Q: The target is a DUF465 domain-containing protein from Alteromonadales, possibly a single domain of it: MQNEKHPLNHEFPEHAIDIAKLKSDDPEFAALAKEYHKLDHHIYGLEASDIPTTDSHFIELKNRRLALKDQIYQKLINGDF

The starting design is an 83-residue minibinder: SEEEEIKELLKYIDVLIDTAYDLSGELPDSAESYLEGYRLGIKLEAAEANPNVTIEEAKKLAKELEDFIARLKKEVAELKAAQ

This is the structural model for those sequences.
Amino acid sequence: MQNEKHPLNHEFPEHAIDIAKLKSDDPEFAALAKEYHKLDHHIYGLEASDIPTTDSHFIELKNRRLALKDQIYQKLINGDF
Amino acid sequence: SEEEEIKELLKYIDVLIDTAYDLSGELPDSAESYLEGYRLGIKLEAAEANPNVTIEEAKKLAKELEDFIARLKKEVAELKAAQ
């Protein structure tokens, strides 16, 4: 069964230590990670609740989560350790 | 002023919810923690958008987040002790 929660340590298991380091050392990365997790909770809640939302709004939120994930990934591979 | 105090409380609450999301993300099997984080996030958005939000409402939301964080810290500690 598909896991509907997407915390960064699940999405990038090989980078768990790097994520912890960058959250501590890089304020820009910390802000991206905070915004990503906020959005992930929001999407999870919308999928799990009876609160109606539009398909276009839901798609927009998922696209934004993907964009944040890509930005986070670029910081992980470019290395500001 | 009371209006300035409310704004400071909402800024504090924003820090609290970031802390809660970080802790909730460490509980991969806890749908309940994710749903509570979502519910409190919606309350915060409503409070930030409400020009008539009261100091009592802001204090109550801060208390809810503080209590949630306390529960999350316990659950994370229990998870780590079981590993």

Where do they meet?

A: The site is mostly helical, centred on the target's stretch from A33 to A48, with K23 and a loop around K5 alongside. On binder helix 1, D18, Y21, D22 and S24 face target K23, K34, H37, K38 and H41. Binder P28, in a loop, meets target K5 and H10. On helix 2, binder A31, Y34, L35 and Y38 gather around target H41 and Y44. All structures here are computed, and every effect on binding is judged from those models rather than measured.

Q: Does the first round's V15N, D22W variant hold on to the target more tightly?

A: Seemingly yes, by a large predicted margin, and it becomes the baseline, the design that further edits build on. On helix 1, binder D22 forms a salt bridge with target K23, whereas W22 lies against target I19, K23, A33 and H37. The broad ring plausibly covers nonpolar surface that aspartate cannot. Neither V15 nor N15 of the binder steadily touches the target, though this pairing cannot separate the edits.

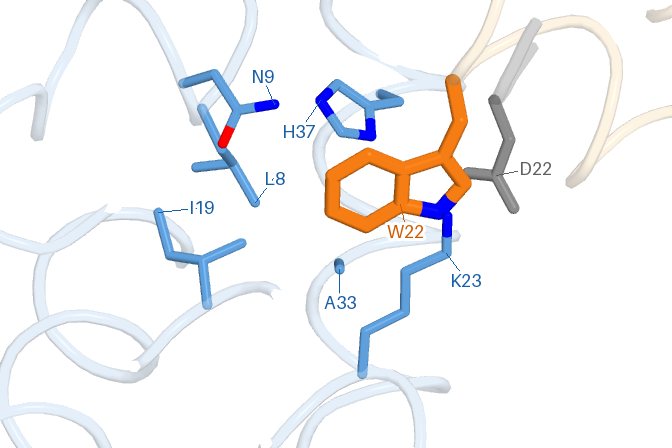
D22W, with the old side chain gray, the new one orange, and target residues including I19, K23, A33 and H37 blue. Here and below, any dashes link polar atoms that lie close in one sampled model; the text goes by what most predictions agree on, which may be fewer bonds.

Q: True or false: compared with the baseline, Y21D changes binding very little.

A: False; predicted binding deteriorates sharply. Binder Y21 rests against target H37, K38 and H41, and with aspartate the binder has no reliable placement. A short acid probably cannot replace the ring's surface, even beside a lysine.

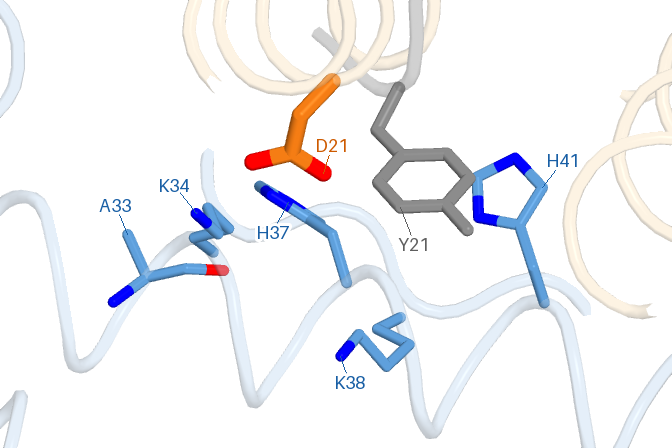
Y21D, overlaid on the baseline pose, near target H37, K38 and H41.

Q: Does Y21M with I42M weaken the interaction?

A: No, the modelled interaction tightens, and both edits join the baseline. Binder M21 keeps the contacts with target H37, K38 and H41, perhaps fitting them more easily through its flexibility. Binder position 42, on helix 2, has no steady contact before or after. Elsewhere, binder D14 gains a salt bridge to target K38, while binder A31 loses touch with target Y44. Neither edit can take the credit alone.

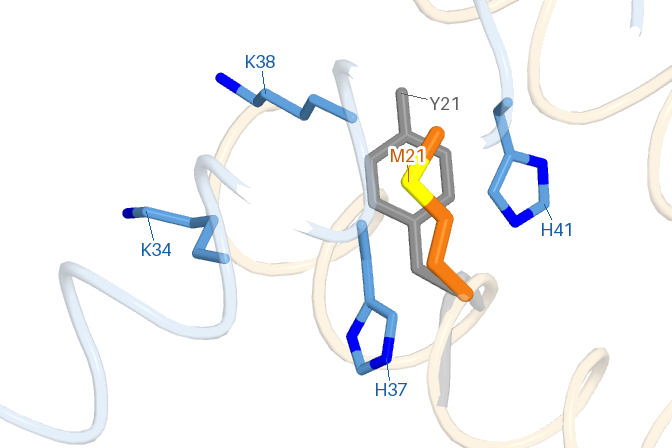
Y21M beside target K34, H37, K38 and H41.

Q: With D14G and G37S, does the binder become less sticky toward the target?

A: Yes, far less sticky in the prediction. Binder D14, on helix 1, pairs its charge with target K34 and K38, while binder G37, on helix 2, only grazes target H41. The variant's position is uncertain. Lost salt bridges, a helix loosened by glycine or crowding by serine could each contribute.

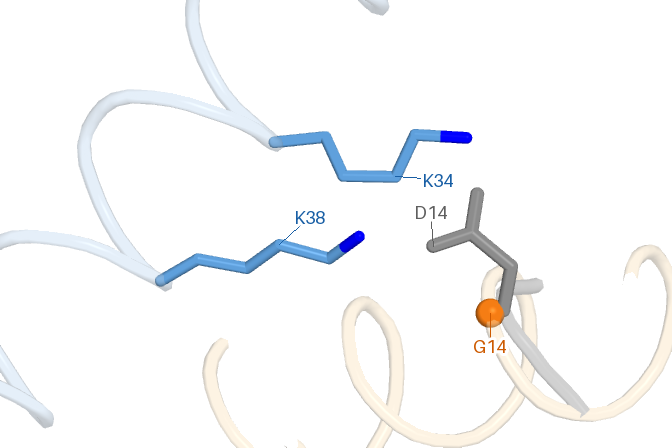
D14G, overlaid on the baseline pose, near target K34 and K38.

Q: Is binding preserved in the D18L variant?

A: No, it is predicted to be greatly reduced. Binder D18, on helix 1, sits against target K34, and leucine leaves no convincing arrangement of the complex. An acid may suit that lysine's positive surroundings better than a hydrocarbon does.

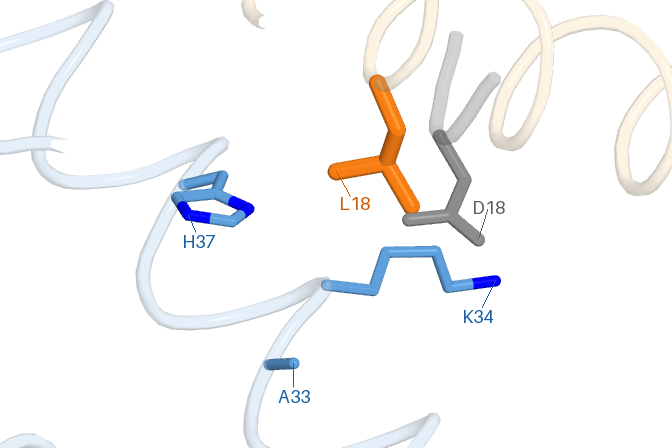
D18L beside target A33, K34 and H37.

Q: Does the W22D variant hold on more tightly?

A: Seemingly not; its computed grip loosens greatly. The ring spanning target I19, K23, A33 and H37 is gone, and the binder no longer settles clearly. Because this restores the original aspartate while keeping binder N15, it shows that the tryptophan itself matters to the baseline.

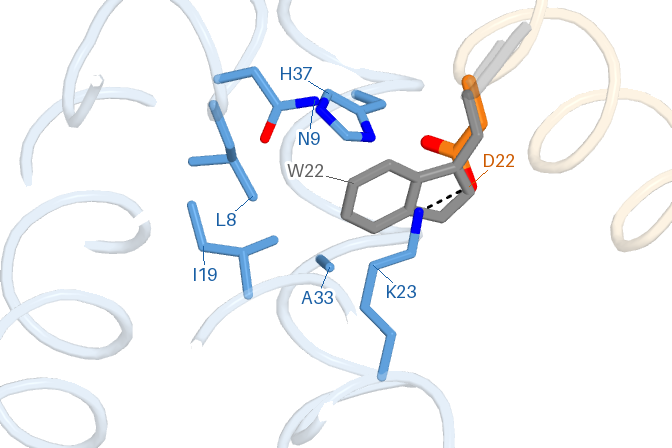
W22D beside target I19, K23, A33 and H37.

Q: True or false: L35F makes little difference to binding.

A: False; modelled binding deteriorates badly. Binder L35, on helix 2, leans on target Y44, but F35 meets target S49 instead. Both side chains are hydrophobic, so shape seems to matter: the larger, rigid ring may not fit where leucine does.

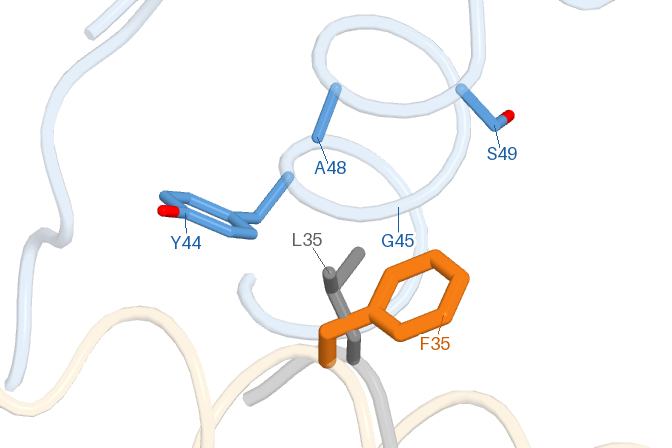
L35F beside target Y44, G45, A48 and S49.

Q: Does Y34Q with L35P weaken the interaction?

A: Yes, it is expected to weaken it severely. Binder Y34 nestles among target K5, D40, H41 and Y44 and hydrogen-bonds to D40, with binder L35 also against target Y44. The variant cannot be placed with confidence. Glutamine removes the ring and proline tends to break helices, so either edit could be responsible.

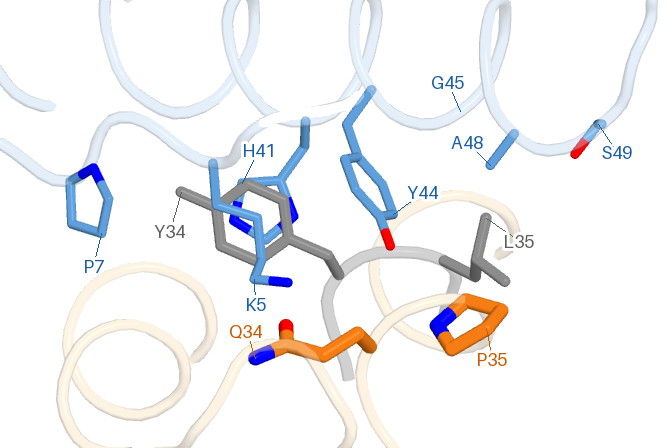
Y34Q and L35P, overlaid on the baseline pose, near target K5, H41, Y44 and A48.

Q: With D18E, does the binder become less sticky?

A: Yes, much less sticky, as modelled. Binder D18 and E18 both touch target K34, so the contacts do not explain the drop. Taken with the leucine result, it suggests that this position needs aspartate's short reach as well as its polarity.

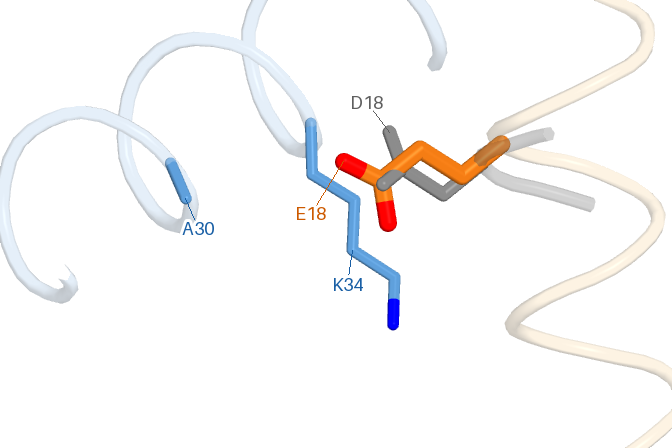
D18E beside target A30 and K34.

Q: Is binding preserved with Y38D?

A: Preserved and improved in the prediction, so the edit enters the baseline. Binder Y38, on helix 2, contacts target H41, H42 and G45. Binder D38 gives up the glycine but stays against the histidines and adds a hydrogen bond to target H42. Binder A31 also regains target Y44. A well-placed polar partner for histidine seems worth more here than aromatic bulk.

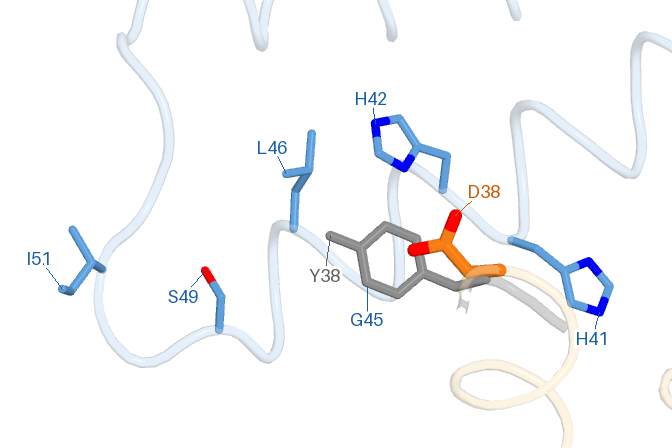
Y38D beside target H41, H42 and G45.

Q: Does the W22E variant grip the target more tightly?

A: Seemingly not; the predicted grip is far looser, with no dependable binding position. Glutamate could in principle pair with target K23, but it presumably cannot cover target I19, A33 and H37 as tryptophan does.

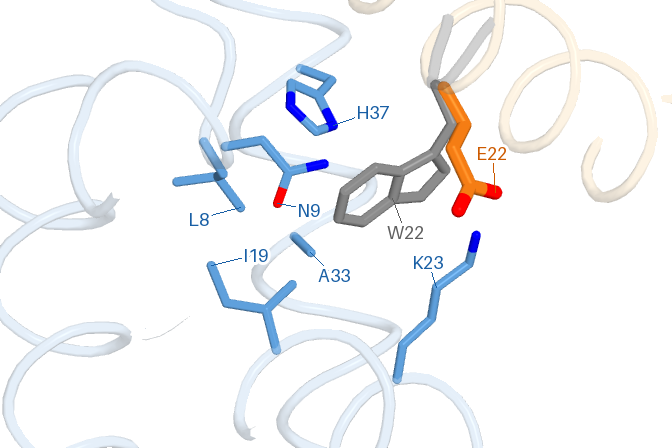
W22E, overlaid on the baseline pose, near target I19, K23, A33 and H37.

Q: True or false: A31D leaves binding about where it is.

A: False; computed binding improves, and the baseline takes on this edit. Binder A31, on helix 2, simply touches target Y44. Aspartate keeps that contact, hydrogen-bonds to the tyrosine and forms a salt bridge with target K5. Elsewhere, binder S24 gains a hydrogen bond to target H41, and the backbone of binder P28 gains one to target K5, which binder S30 stops touching. The acid likely helps tie this end of the binder to the target's loop.

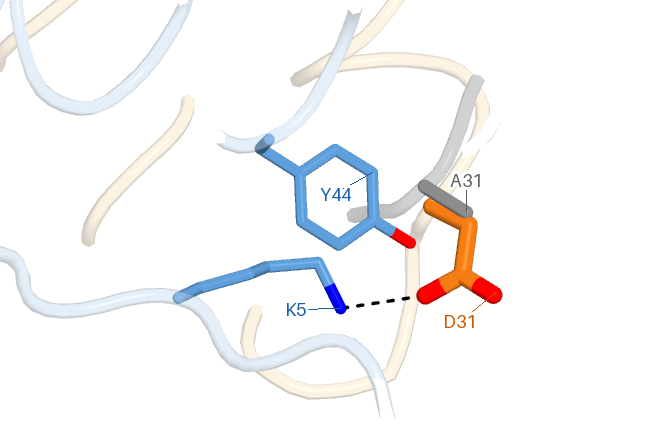
A31D beside target K5 and Y44.

Q: Does Y34N weaken the interaction?

A: Yes, the modelled interaction weakens greatly, and no clear docking emerges. This round changes binder Y34 alone. Asparagine can form hydrogen bonds, but is probably too short to reach target D40 or fill the space among target K5, H41 and Y44.

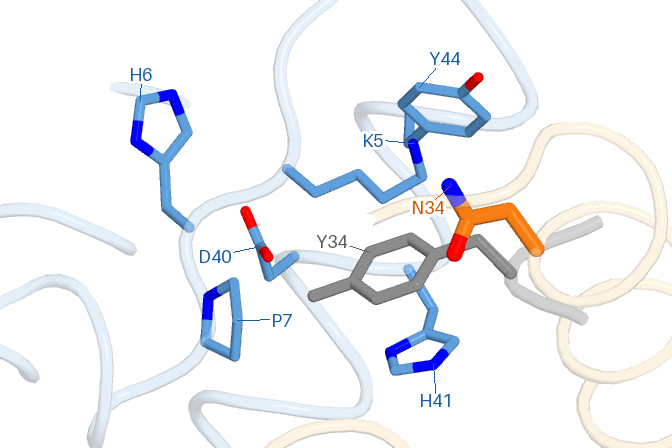
Y34N, overlaid on the baseline pose, near target K5, D40, H41 and Y44.

Q: With M21E, does the binder lose stickiness?

A: Yes, it is predicted to be far less sticky. Binder M21 lies along target H37, K38 and H41, while the glutamate variant has no trustworthy placement. Glutamate is close to methionine in length yet fares poorly like aspartate, which suggests that covering a charge here is costly.

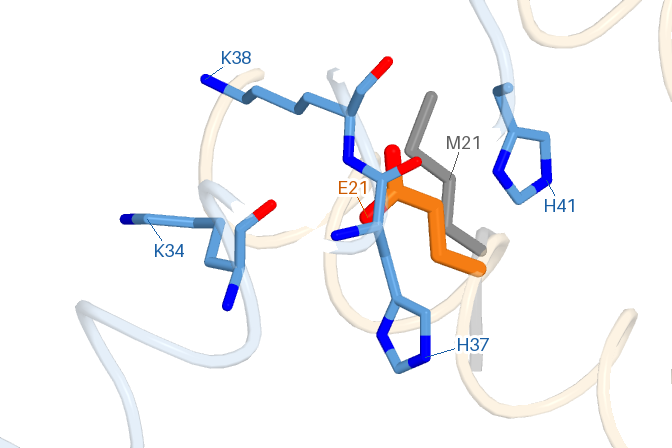
M21E, overlaid on the baseline pose, near target H37, K38 and H41.

Q: Is binding preserved when D18E and Y34H come together?

A: No, computed binding falls steeply, and the complex is poorly defined. The edits alter the binder's contact with target K34 and replace the tyrosine bonded to target D40 with a smaller ring. D18E is already harmful alone, so histidine's share is unknown.

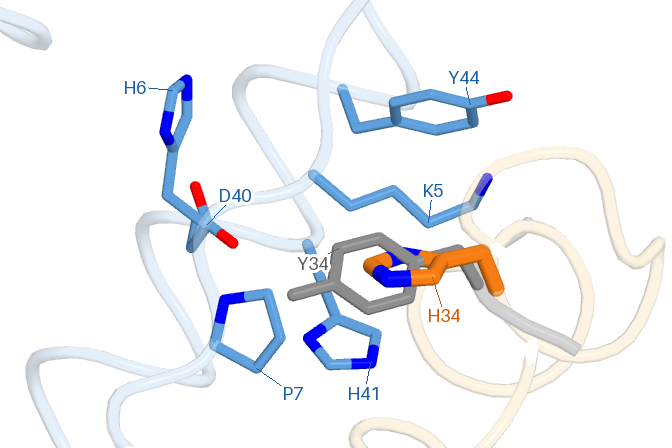
Y34H, overlaid on the baseline pose, near target K5, D40, H41 and Y44.

Q: Does the W22S variant hold the target more tightly?

A: Seemingly not; its modelled hold is much looser. Binder S22 hydrogen-bonds to target K23, and binder D18 gains a salt bridge to the same lysine, but the contacts with target I19, A33 and H37 disappear. The new polar links apparently cannot repay the loss of the ring.

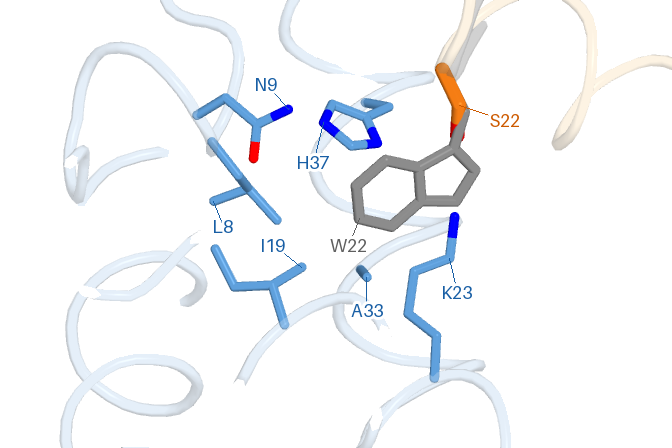
W22S beside target I19, K23, A33 and H37.

Q: True or false: L35A changes binding very little.

A: False; predicted binding deteriorates, though less than with phenylalanine. Alanine only brushes target Y44, where leucine makes full contact. Leucine seems to offer enough reach without excess bulk.

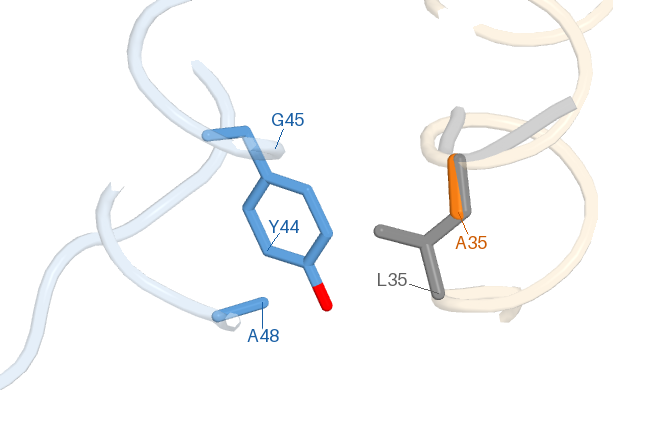
L35A beside target Y44, G45 and A48.

Q: Does Y34L weaken the interaction?

A: Yes, greatly, according to the prediction, which leaves the binder's position unresolved. Leucine has neither a flat ring to set among target K5, H41 and Y44 nor a hydroxyl for target D40. Hydrophobicity alone appears insufficient.

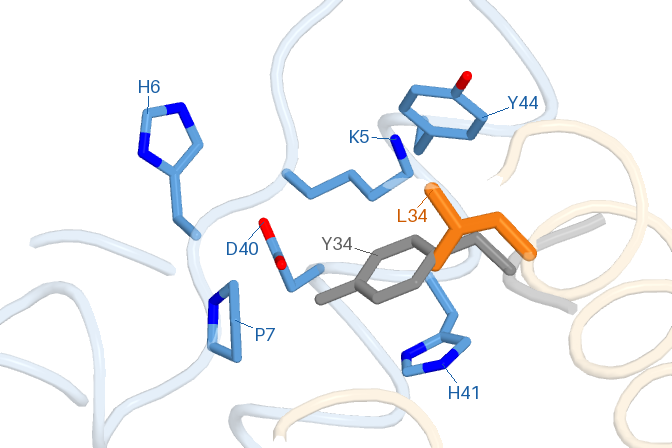
Y34L, overlaid on the baseline pose, near target K5, D40, H41 and Y44.

Q: With Y34F and L44F, does the binder become less sticky?

A: Yes, it is expected to be far less sticky, and it finds no assured fit. Phenylalanine keeps the ring of binder Y34 but lacks the hydroxyl that bonds to target D40. That loss is a plausible cause, but binder L44, on helix 2, has no steady target contact, and enlarging it could disturb the binder's own fold.

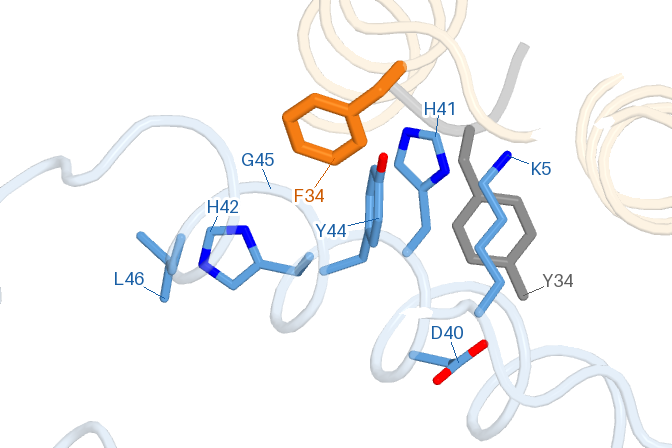
Y34F beside target K5, D40, H41 and Y44.

Q: Which design comes out best overall?

A: The baseline carrying V15N, Y21M, D22W, A31D, Y38D and I42M: SEEEEIKELLKYIDNLIDTAMWLSGELPDSDESYLEGDRLGMKLEAAEANPNVTIEEAKKLAKELEDFIARLKKEVAELKAAQ

It is predicted to bind far better than the start, with a confidently modelled interface. In that complex, binder I17 and M42 also touch target K38 and H42 respectively, binder E26 hydrogen-bonds to target N9, and the backbone of binder G25 bonds to target H10.

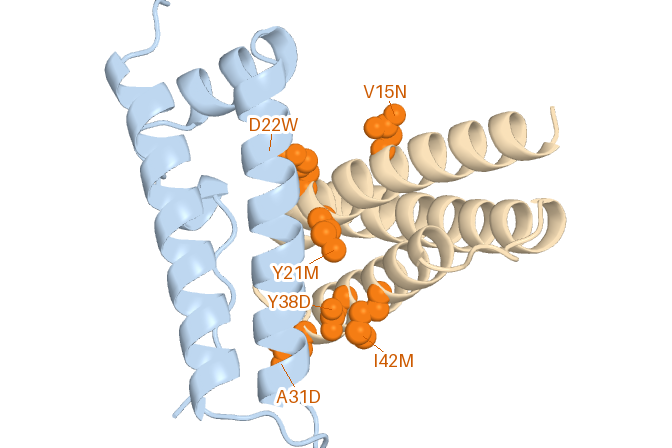
The whole final complex, with the target pale blue, the binder pale orange and side chains that differ from the start as orange spheres.

Q: What does this target want from a binder?

A: The predictions favor well-fitted, uncharged side chains flanked by precisely placed acids. On binder helix 1, that means tryptophan at 22 to cover target I19, K23, A33 and H37, and an uncharged, sizeable residue such as methionine at 21. On helix 2, they favor tyrosine at 34, reaching target D40, and leucine at 35 against target Y44.

Around those, aspartate suits binder position 31 for target K5 and Y44, position 38 for target H42, and position 18 for target K34. Binder D14 also looks worth keeping for its salt bridges, although it is never edited alone.

The predictions argue against acids at binder 21 or 22, serine at 22, replacing the tyrosine at 34, and shrinking or enlarging the leucine at 35. Even a conservative swap deserves caution, since glutamate in place of binder D18 sharply reduces modelled binding.